The target was the acyl-CoA-binding protein of a Myxococcales bacterium.

Target sequence: MSREEFDQARSRLDASKRSVDVTTQLELYGLYKQATEGDVQGSRPGALNIKARAKWDAWATRKGMSASEAQQAYVDLANQILEG

Starting nanobody, numbered sequentially along the chain: QVQLVESGGGLVQAGDSLRLSCAASGRTSSKAYRGWFRQALGKEREFVAVINGNGNRTYYTDSVKGRFTISRDNAKNTVYLQMNSLKPEDTAVYYCARVLFVPLAGGRFDVRPKYWGQGTQVTVSS

Folding the sequences together gives this model.
């Protein structure tokens, strides 16, 4: 998986007007963070910070994936979304 | 708008083979992941197998590895499940689905069905 394919997948999703449910948006976010920043950092946000906590959890679920694995998973999920 | 139609189910004896087919009508993507699920009487529907768009990656639940093979023919918009060495515990209604496939850490994955077929009954007698 090349960095160019990863960047292109992100750009294609950003340009798309495709509606994506919240669960899938969180999966994309978590894969992107794992691919670009590695394993989850910091402490899990408190329960009252629902949105921040959901984003942290989505990233944490990918802990242990390499940058290459996360990039591949991101591209694959983006393609599944864009192809319908 | 997309409809999935399973066929090929039936009554067989333990040790027999069956091949299920799942034809898609309407527009489908050659990159769409397709899968099979099954539901035994009184149980929840469970994942069986999934195949990626070009057919070069497949994943199976542990209880069917080595016995079941998922394949696809994109020219026919059809996905197959070859079921060999059938056991009574394979008895279920088998559903095909269009799915999203998301890998997780540690070799785990999530398969989220988007559309289902109507199902085909497979009964394996001892």
């Amino acid at each position: 998986m090349s960095r160019e394919e990863f960047d292109q997948a992100r750009s294609r999703l950003d340009a798309s007007k495709r509606s994506v449910d919240v669960t899938t948006q969180l999966e994309l976010y978590g894969l992107y963070k794992q691919a670009t920043e590695g394993d989850v950092q910091g402490s899990r946000p408190g329960a009252l910070n629902i949105k921040a906590r959901a984003k942290w959890d989505a990233w944490a679920t990918r802990k242990g994936m390499s940058a290459s694995e996360a990039q591949q998973a991101y591209v694959d999920l983006a393609n599944q979304i864009l192809e319908g | 708008q997309v409809q999935l139609v399973e066929s090929g189910g039936g009554l067989v004896q333990a040790g027999d083979s069956l091949r299920l087919s799942c034809a898609a009508s309407g527009r489908t993507s050659s990159k769409a992941y397709r899968g099979w699920f099954r539901q035994a009487l009184g149980k929840e529907r469970e994942f069986v197998a999934v195949i990626n768009g070009n057919g070069n990656r497949t994943y199976y639940t542990d209880s069917v590895k080595g016995r079941f093979t998922i394949s696809r023919d994109n020219a026919k918009n059809t996905v197959y499940l070859q079921m060999n060495s059938l056991k009574p515990e394979d008895t279920a209604v088998y559903y095909c689905a269009r799915v999203l496939f998301v890998p997780l850490a540690g070799g785990r994955f999530d398969v989220r069905p988007k559309y289902w077929g109507q199902g085909t009954q497979v009964t394996v007698s001892s």

All structures and outcomes here were computed, and none was confirmed by experiment.

The first candidate carried Ala32Leu in CDR1, and its affinity was estimated to be higher than that of the starting design. Alanine had made no steady contact, whereas leucine lay against Glu83 and Gly84 at the target's C-terminus. The longer nonpolar side chain probably covered surface that a methyl group could not reach. This candidate became the parent.

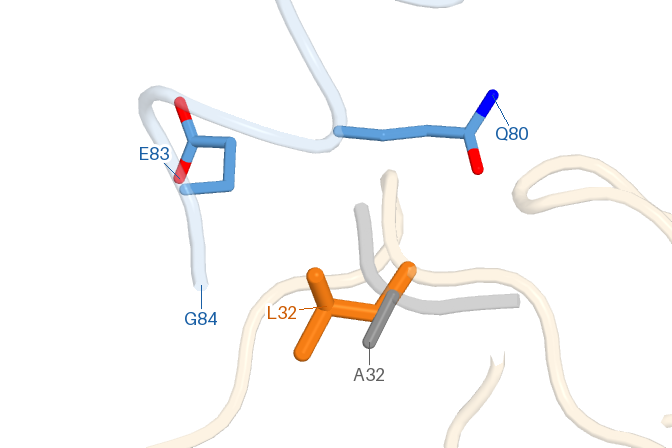
Ala32Leu beside target Gln80, Glu83 and Gly84, with the old side chain gray, the new one orange and target residues blue. In every panel, a dashed line is a polar contact in that particular model; the description keeps to bonds found in a majority of the models.

With Pro103Ala+Lys114Arg in CDR3, the nanobody was predicted to bind far more tightly than the parent. Proline had rested on the target's Ala73, while alanine only grazed Leu31, Met65 and Ala73. Lys114 had lacked a steady partner, but arginine formed a salt bridge with the target's Asp21. Binder Leu32 also reached Gln80, although Arg112 left Thr23. Either the new charge pair or a less constrained loop could have helped, and both changes were carried forward.

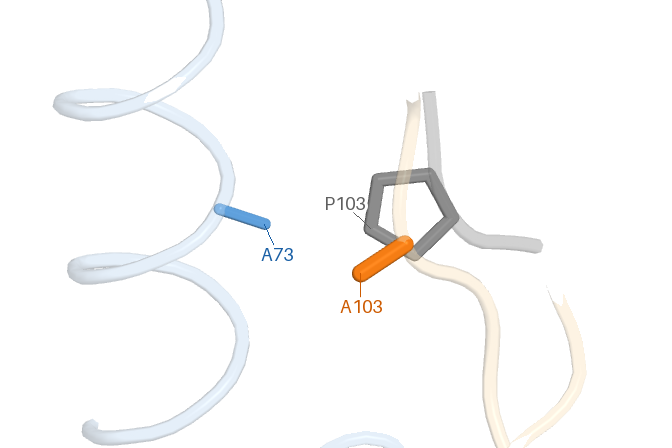
Pro103Ala beside target Ala73.

Given Lys31Ile+Ala105Leu, in CDR1 and CDR3 respectively, affinity was expected to fall sharply. Isoleucine kept lysine's contacts with the target's Asn79 and Glu83 but removed a positive charge beside that glutamate. Leu105 added target Met65 to alanine's contact with Gly64. Binder Arg98 and Arg112 gained contacts, but Ser29 lost its hydrogen bond to Glu83, and Leu32 came away from Gln80 and Gly84. A loosened CDR1 may have outweighed the gains, and the parent was kept.

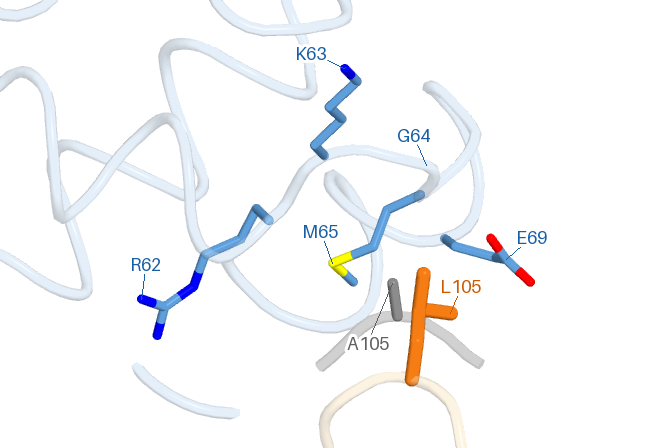
Ala105Leu with target Arg62, Lys63, Gly64, Met65 and Glu69.

The CDR1 pair Ser29Pro+Lys31Pro was modelled as binding more weakly than the parent. Ser29's hydrogen bond to the target's Glu83 vanished, and Pro31 merely brushed Glu83 where lysine had lain against both it and Asn79. Proline offers a carboxylate neither a hydrogen bond donor nor a charge, which plausibly explained the loss. Neither change was retained.

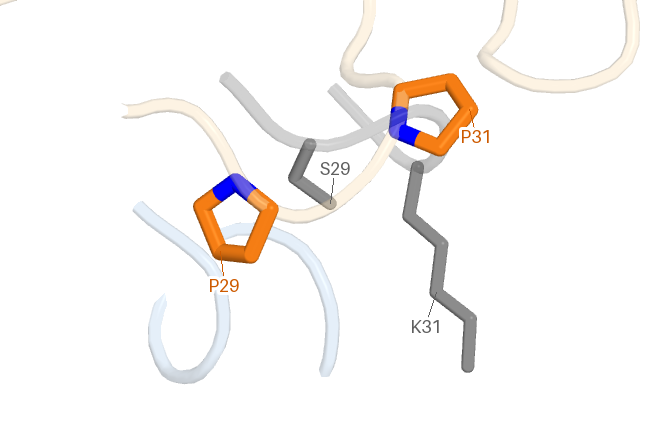
Ser29Pro+Lys31Pro, with the old binder laid onto the new pose and no target residue near enough to be drawn.

For Ala103His+Ala105Leu, affinity was estimated to be far below the parent's. Histidine sat against the target's Ala73 and Asp76 and hydrogen-bonded to the latter, while Leu105 again reached Met65. However, binder Val102 lost Leu77, and Arg112 lost its salt bridge to Asp21. The added bulk may have displaced CDR3, buying local contacts at the expense of established ones. The pair was dropped.

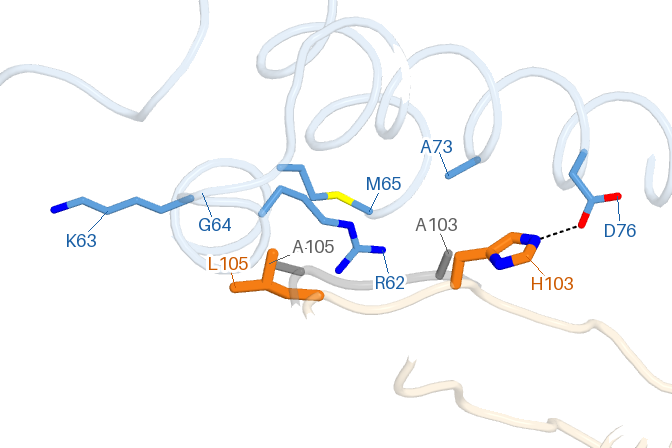
Ala103His+Ala105Leu with target Arg62, Lys63, Gly64, Met65, Ala73 and Asp76.

The Arg27Tyr candidate, altered in CDR1, was predicted to bind about as tightly as the parent. Arginine had only skimmed the target's Glu83, and tyrosine made a hydrogen bond to it. That bond may have been worth no more than the positive charge it replaced, so the parent stayed.

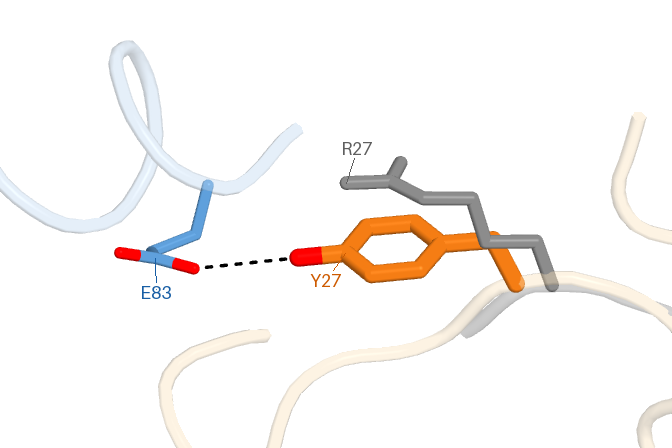
Arg27Tyr beside target Glu83.

Under Phe101Tyr+Ala103Thr in CDR3, affinity was expected to drop steeply. In the parent, Phe101's backbone had hydrogen-bonded to the target's Gln80, and Ala103 had made only light contacts. The candidate could not be placed on the target with confidence, so contacts could not explain the result or single out either change. It was set aside.

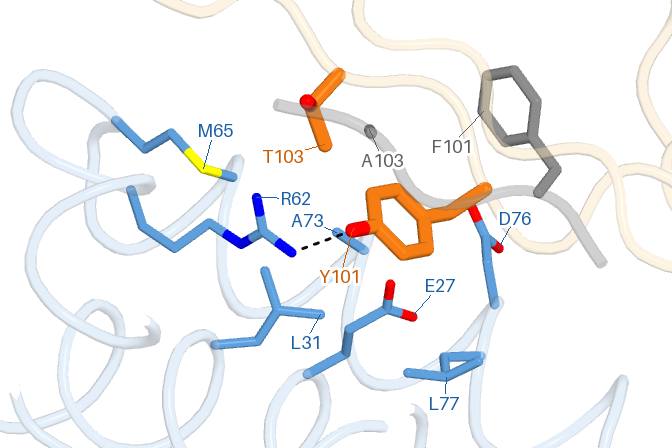
Phe101Tyr+Ala103Thr with target Glu27, Leu31, Arg62, Met65, Ala73, Asp76 and Leu77.

Phe101Ser on its own gave much weaker modelled binding than the parent. The backbone hydrogen bond to the target's Gln80 survived, but neighboring Val102 lost contact with target Glu27. So small a difference hardly explained the outcome, though the aromatic ring may have helped hold CDR3 in shape. Phenylalanine was kept.

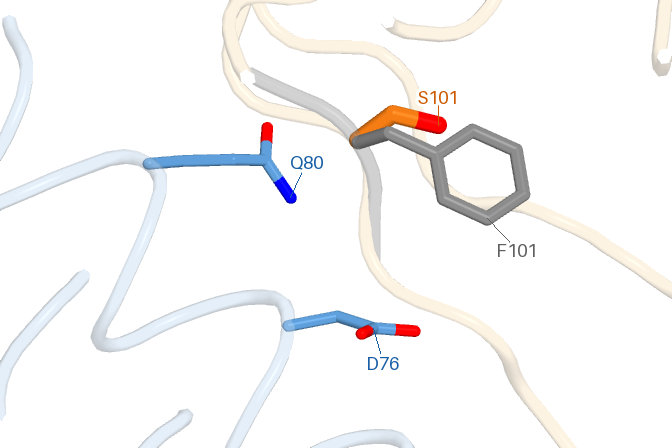
Phe101Ser with target Asp76 and Gln80.

The affinity of the Tyr33Trp candidate, changed in CDR1, was estimated to be lower than the parent's. Tryptophan still lay against the target's Asp76 and Gln80 but did not reproduce tyrosine's hydrogen bond to Asp76. Binder Arg57 gained a salt bridge to that aspartate, while Leu32 lost Gln80 and Gly84, and Val102 lost Leu77. The larger ring, lacking a hydroxyl, apparently fitted this helix less well, and tyrosine stayed.

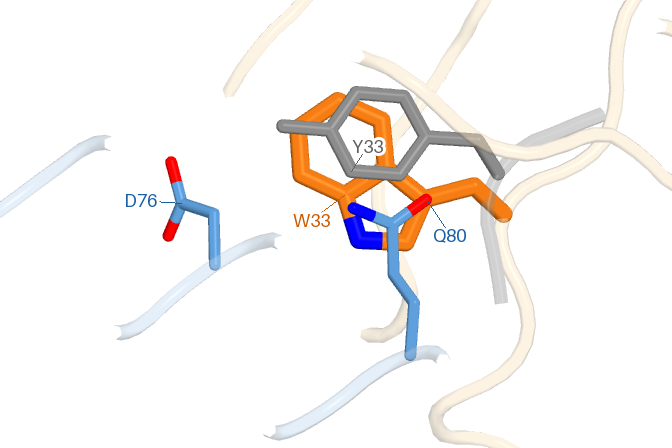
Tyr33Trp with target Asp76 and Gln80.

With Ala103Ser, the nanobody was predicted to bind as tightly as the parent, or nearly so. Serine kept alanine's glancing contacts with the target's Leu31, Met65 and Ala73 and also grazed Arg62. The position seemed to tolerate a small side chain whether polar or not, and the parent was unchanged.

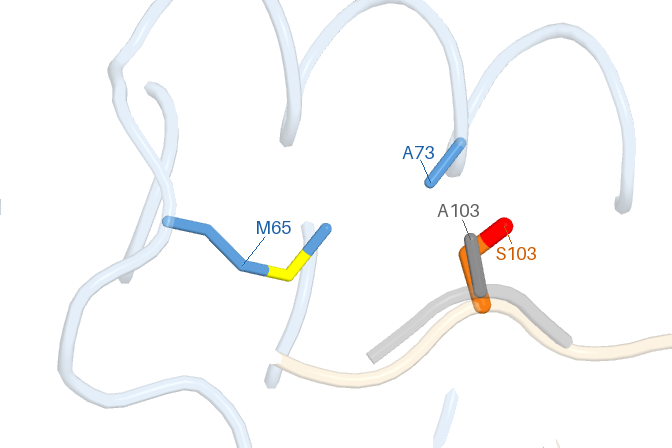
Ala103Ser with target Met65 and Ala73.

Following Ser29Asn+Tyr33Ile, a large decrease in affinity was expected. Asparagine only brushed the target's Glu83, to which serine had hydrogen-bonded, and isoleucine kept Gln80 but lost Asp76 entirely. Binder Lys31 also left Glu83, and Leu32 left Gln80. New contacts from Arg98, Leu100 and Arg112 apparently could not make up for removing CDR1 hydroxyls that had suited the target's acidic residues. The pair was discarded.

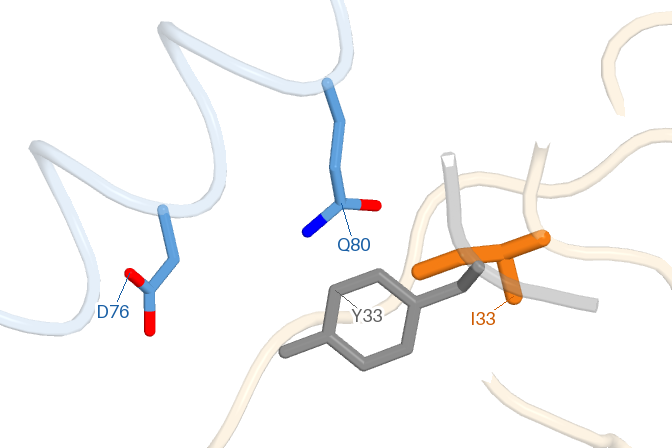
Tyr33Ile with target Asp76 and Gln80.

Lys31Arg+Asp110Lys produced stronger modelled binding than the parent. Arginine kept lysine's contacts and added a hydrogen bond to the target's Asn79 and a salt bridge to Glu83, as its broad guanidinium group is suited to do. In CDR3, Asp110 had sat close to the similarly charged target Glu27, and lysine presumably relieved that repulsion while making only slight contact. Binder Arg112 regained Thr23, and Leu32 lost Gln80. The two changes could not be credited separately, and together they formed the new parent.

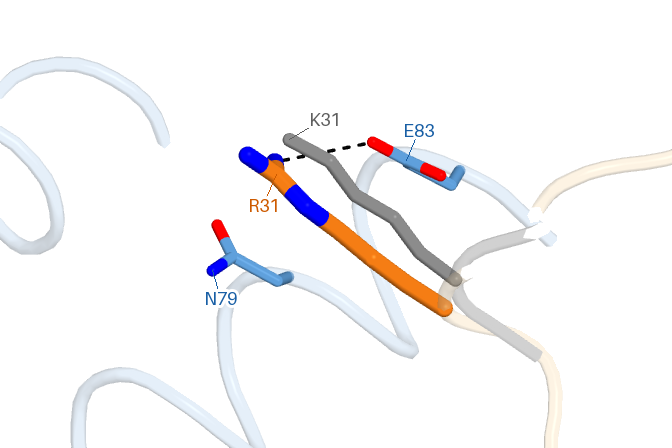
Lys31Arg with target Asn79 and Glu83.

For Ala105Leu alone, affinity was estimated to be lower than that of this parent. Leucine once more touched the target's Met65 as well as Gly64, but binder Arg31 lost its hydrogen bond to Asn79. Extra bulk against this target loop may have nudged the rest of the binder, which would fit both earlier candidates containing Leu105. Alanine was retained.

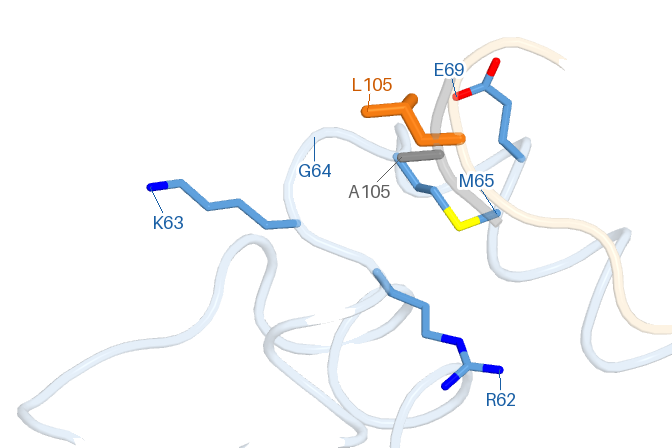
Ala105Leu with target Arg62, Lys63, Gly64, Met65 and Glu69.

The reversion Ala103Pro was predicted to bind less tightly than the parent. Proline settled on the target's Ala73, replacing alanine's light contacts with Leu31, Arg62, Met65 and Ala73. Since serine had been tolerated, proline's bulkier ring or restricted backbone was the likely cost. This suggested that Pro103Ala had contributed to the earlier gain, and alanine stayed.

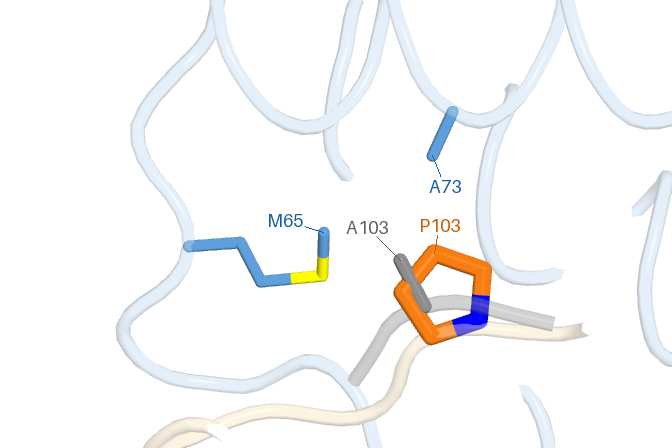
Ala103Pro with target Met65 and Ala73.

With Ser29Arg+Ala103Pro, affinity was expected to decrease. Arg29 lay against the target's Glu83 but formed neither a salt bridge nor serine's hydrogen bond, and Pro103 again rested on Ala73. Proline alone had fared similarly, so arginine offered no evident rescue, and the parent was kept.

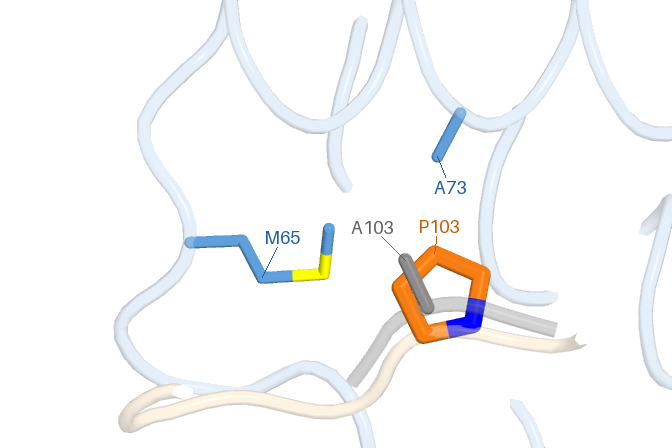
Ala103Pro with target Met65 and Ala73.

The CDR3 pair Leu104Ala+Arg112Phe showed far weaker modelled binding than the parent. Leucine had nestled against the target's Thr61 and Arg62, whereas alanine only skimmed Thr61 and Met65. Phenylalanine touched Thr23 and Glu27 but could not replace arginine's salt bridges to Asp21 and Glu27 or its hydrogen bond to Thr24. The binder shifted, with Arg31 leaving Asn79 and Tyr33 no longer lying against Asp76. Either change could have removed an anchor, and neither was kept.

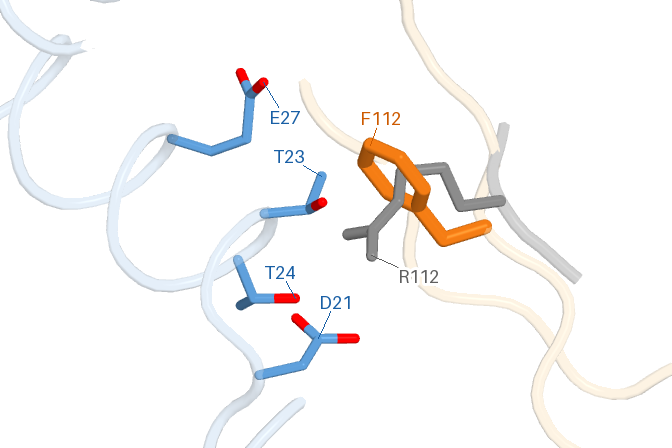
Arg112Phe with target Asp21, Thr23, Thr24 and Glu27.

The best design overall carried Lys31Arg+Ala32Leu+Pro103Ala+Asp110Lys+Lys114Arg. It was predicted to bind far more strongly than the start, with moderate confidence in the modelled interface.

Its sequence was: QVQLVESGGGLVQAGDSLRLSCAASGRTSSRLYRGWFRQALGKEREFVAVINGNGNRTYYTDSVKGRFTISRDNAKNTVYLQMNSLKPEDTAVYYCARVLFVALAGGRFKVRPRYWGQGTQVTVSS

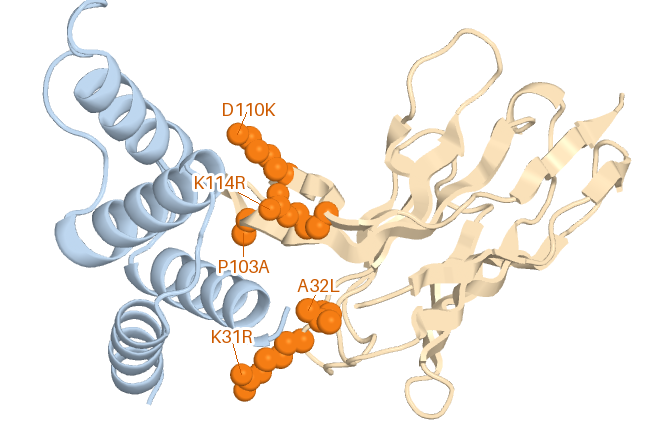
The whole final complex, with the target pale blue, the binder pale orange and side chains differing from the start as orange spheres.

Along the target's C-terminal helix, the predictions favored hydrogen bond donors and positive charge: binder Tyr33 at Asp76, Ser29 at Glu83, and Arg31 at Asn79 and Glu83, with Leu32 adding nonpolar contact. Target Gln80 was a hub, met by binder Tyr33, Arg98, Leu100 and the backbone of Phe101, whose ring also appeared important. At the acidic patch of target Asp21 and Glu27, the favored design kept Arg112 and had no negative charge at binder position 110. It also carried Arg114, although that residue's salt bridge was not evident in the final model.

Between these regions, the predictions favored keeping binder Val102 against target Glu27 and Leu77, and Leu104 against Thr61 and Arg62, with alanine or serine at 103 and alanine at 105. They argued against proline at 103, leucine at 105, serine at 101, and changes that cost CDR1 its hydrogen bonds. An added contact was generally a poor trade when established ones were lost elsewhere.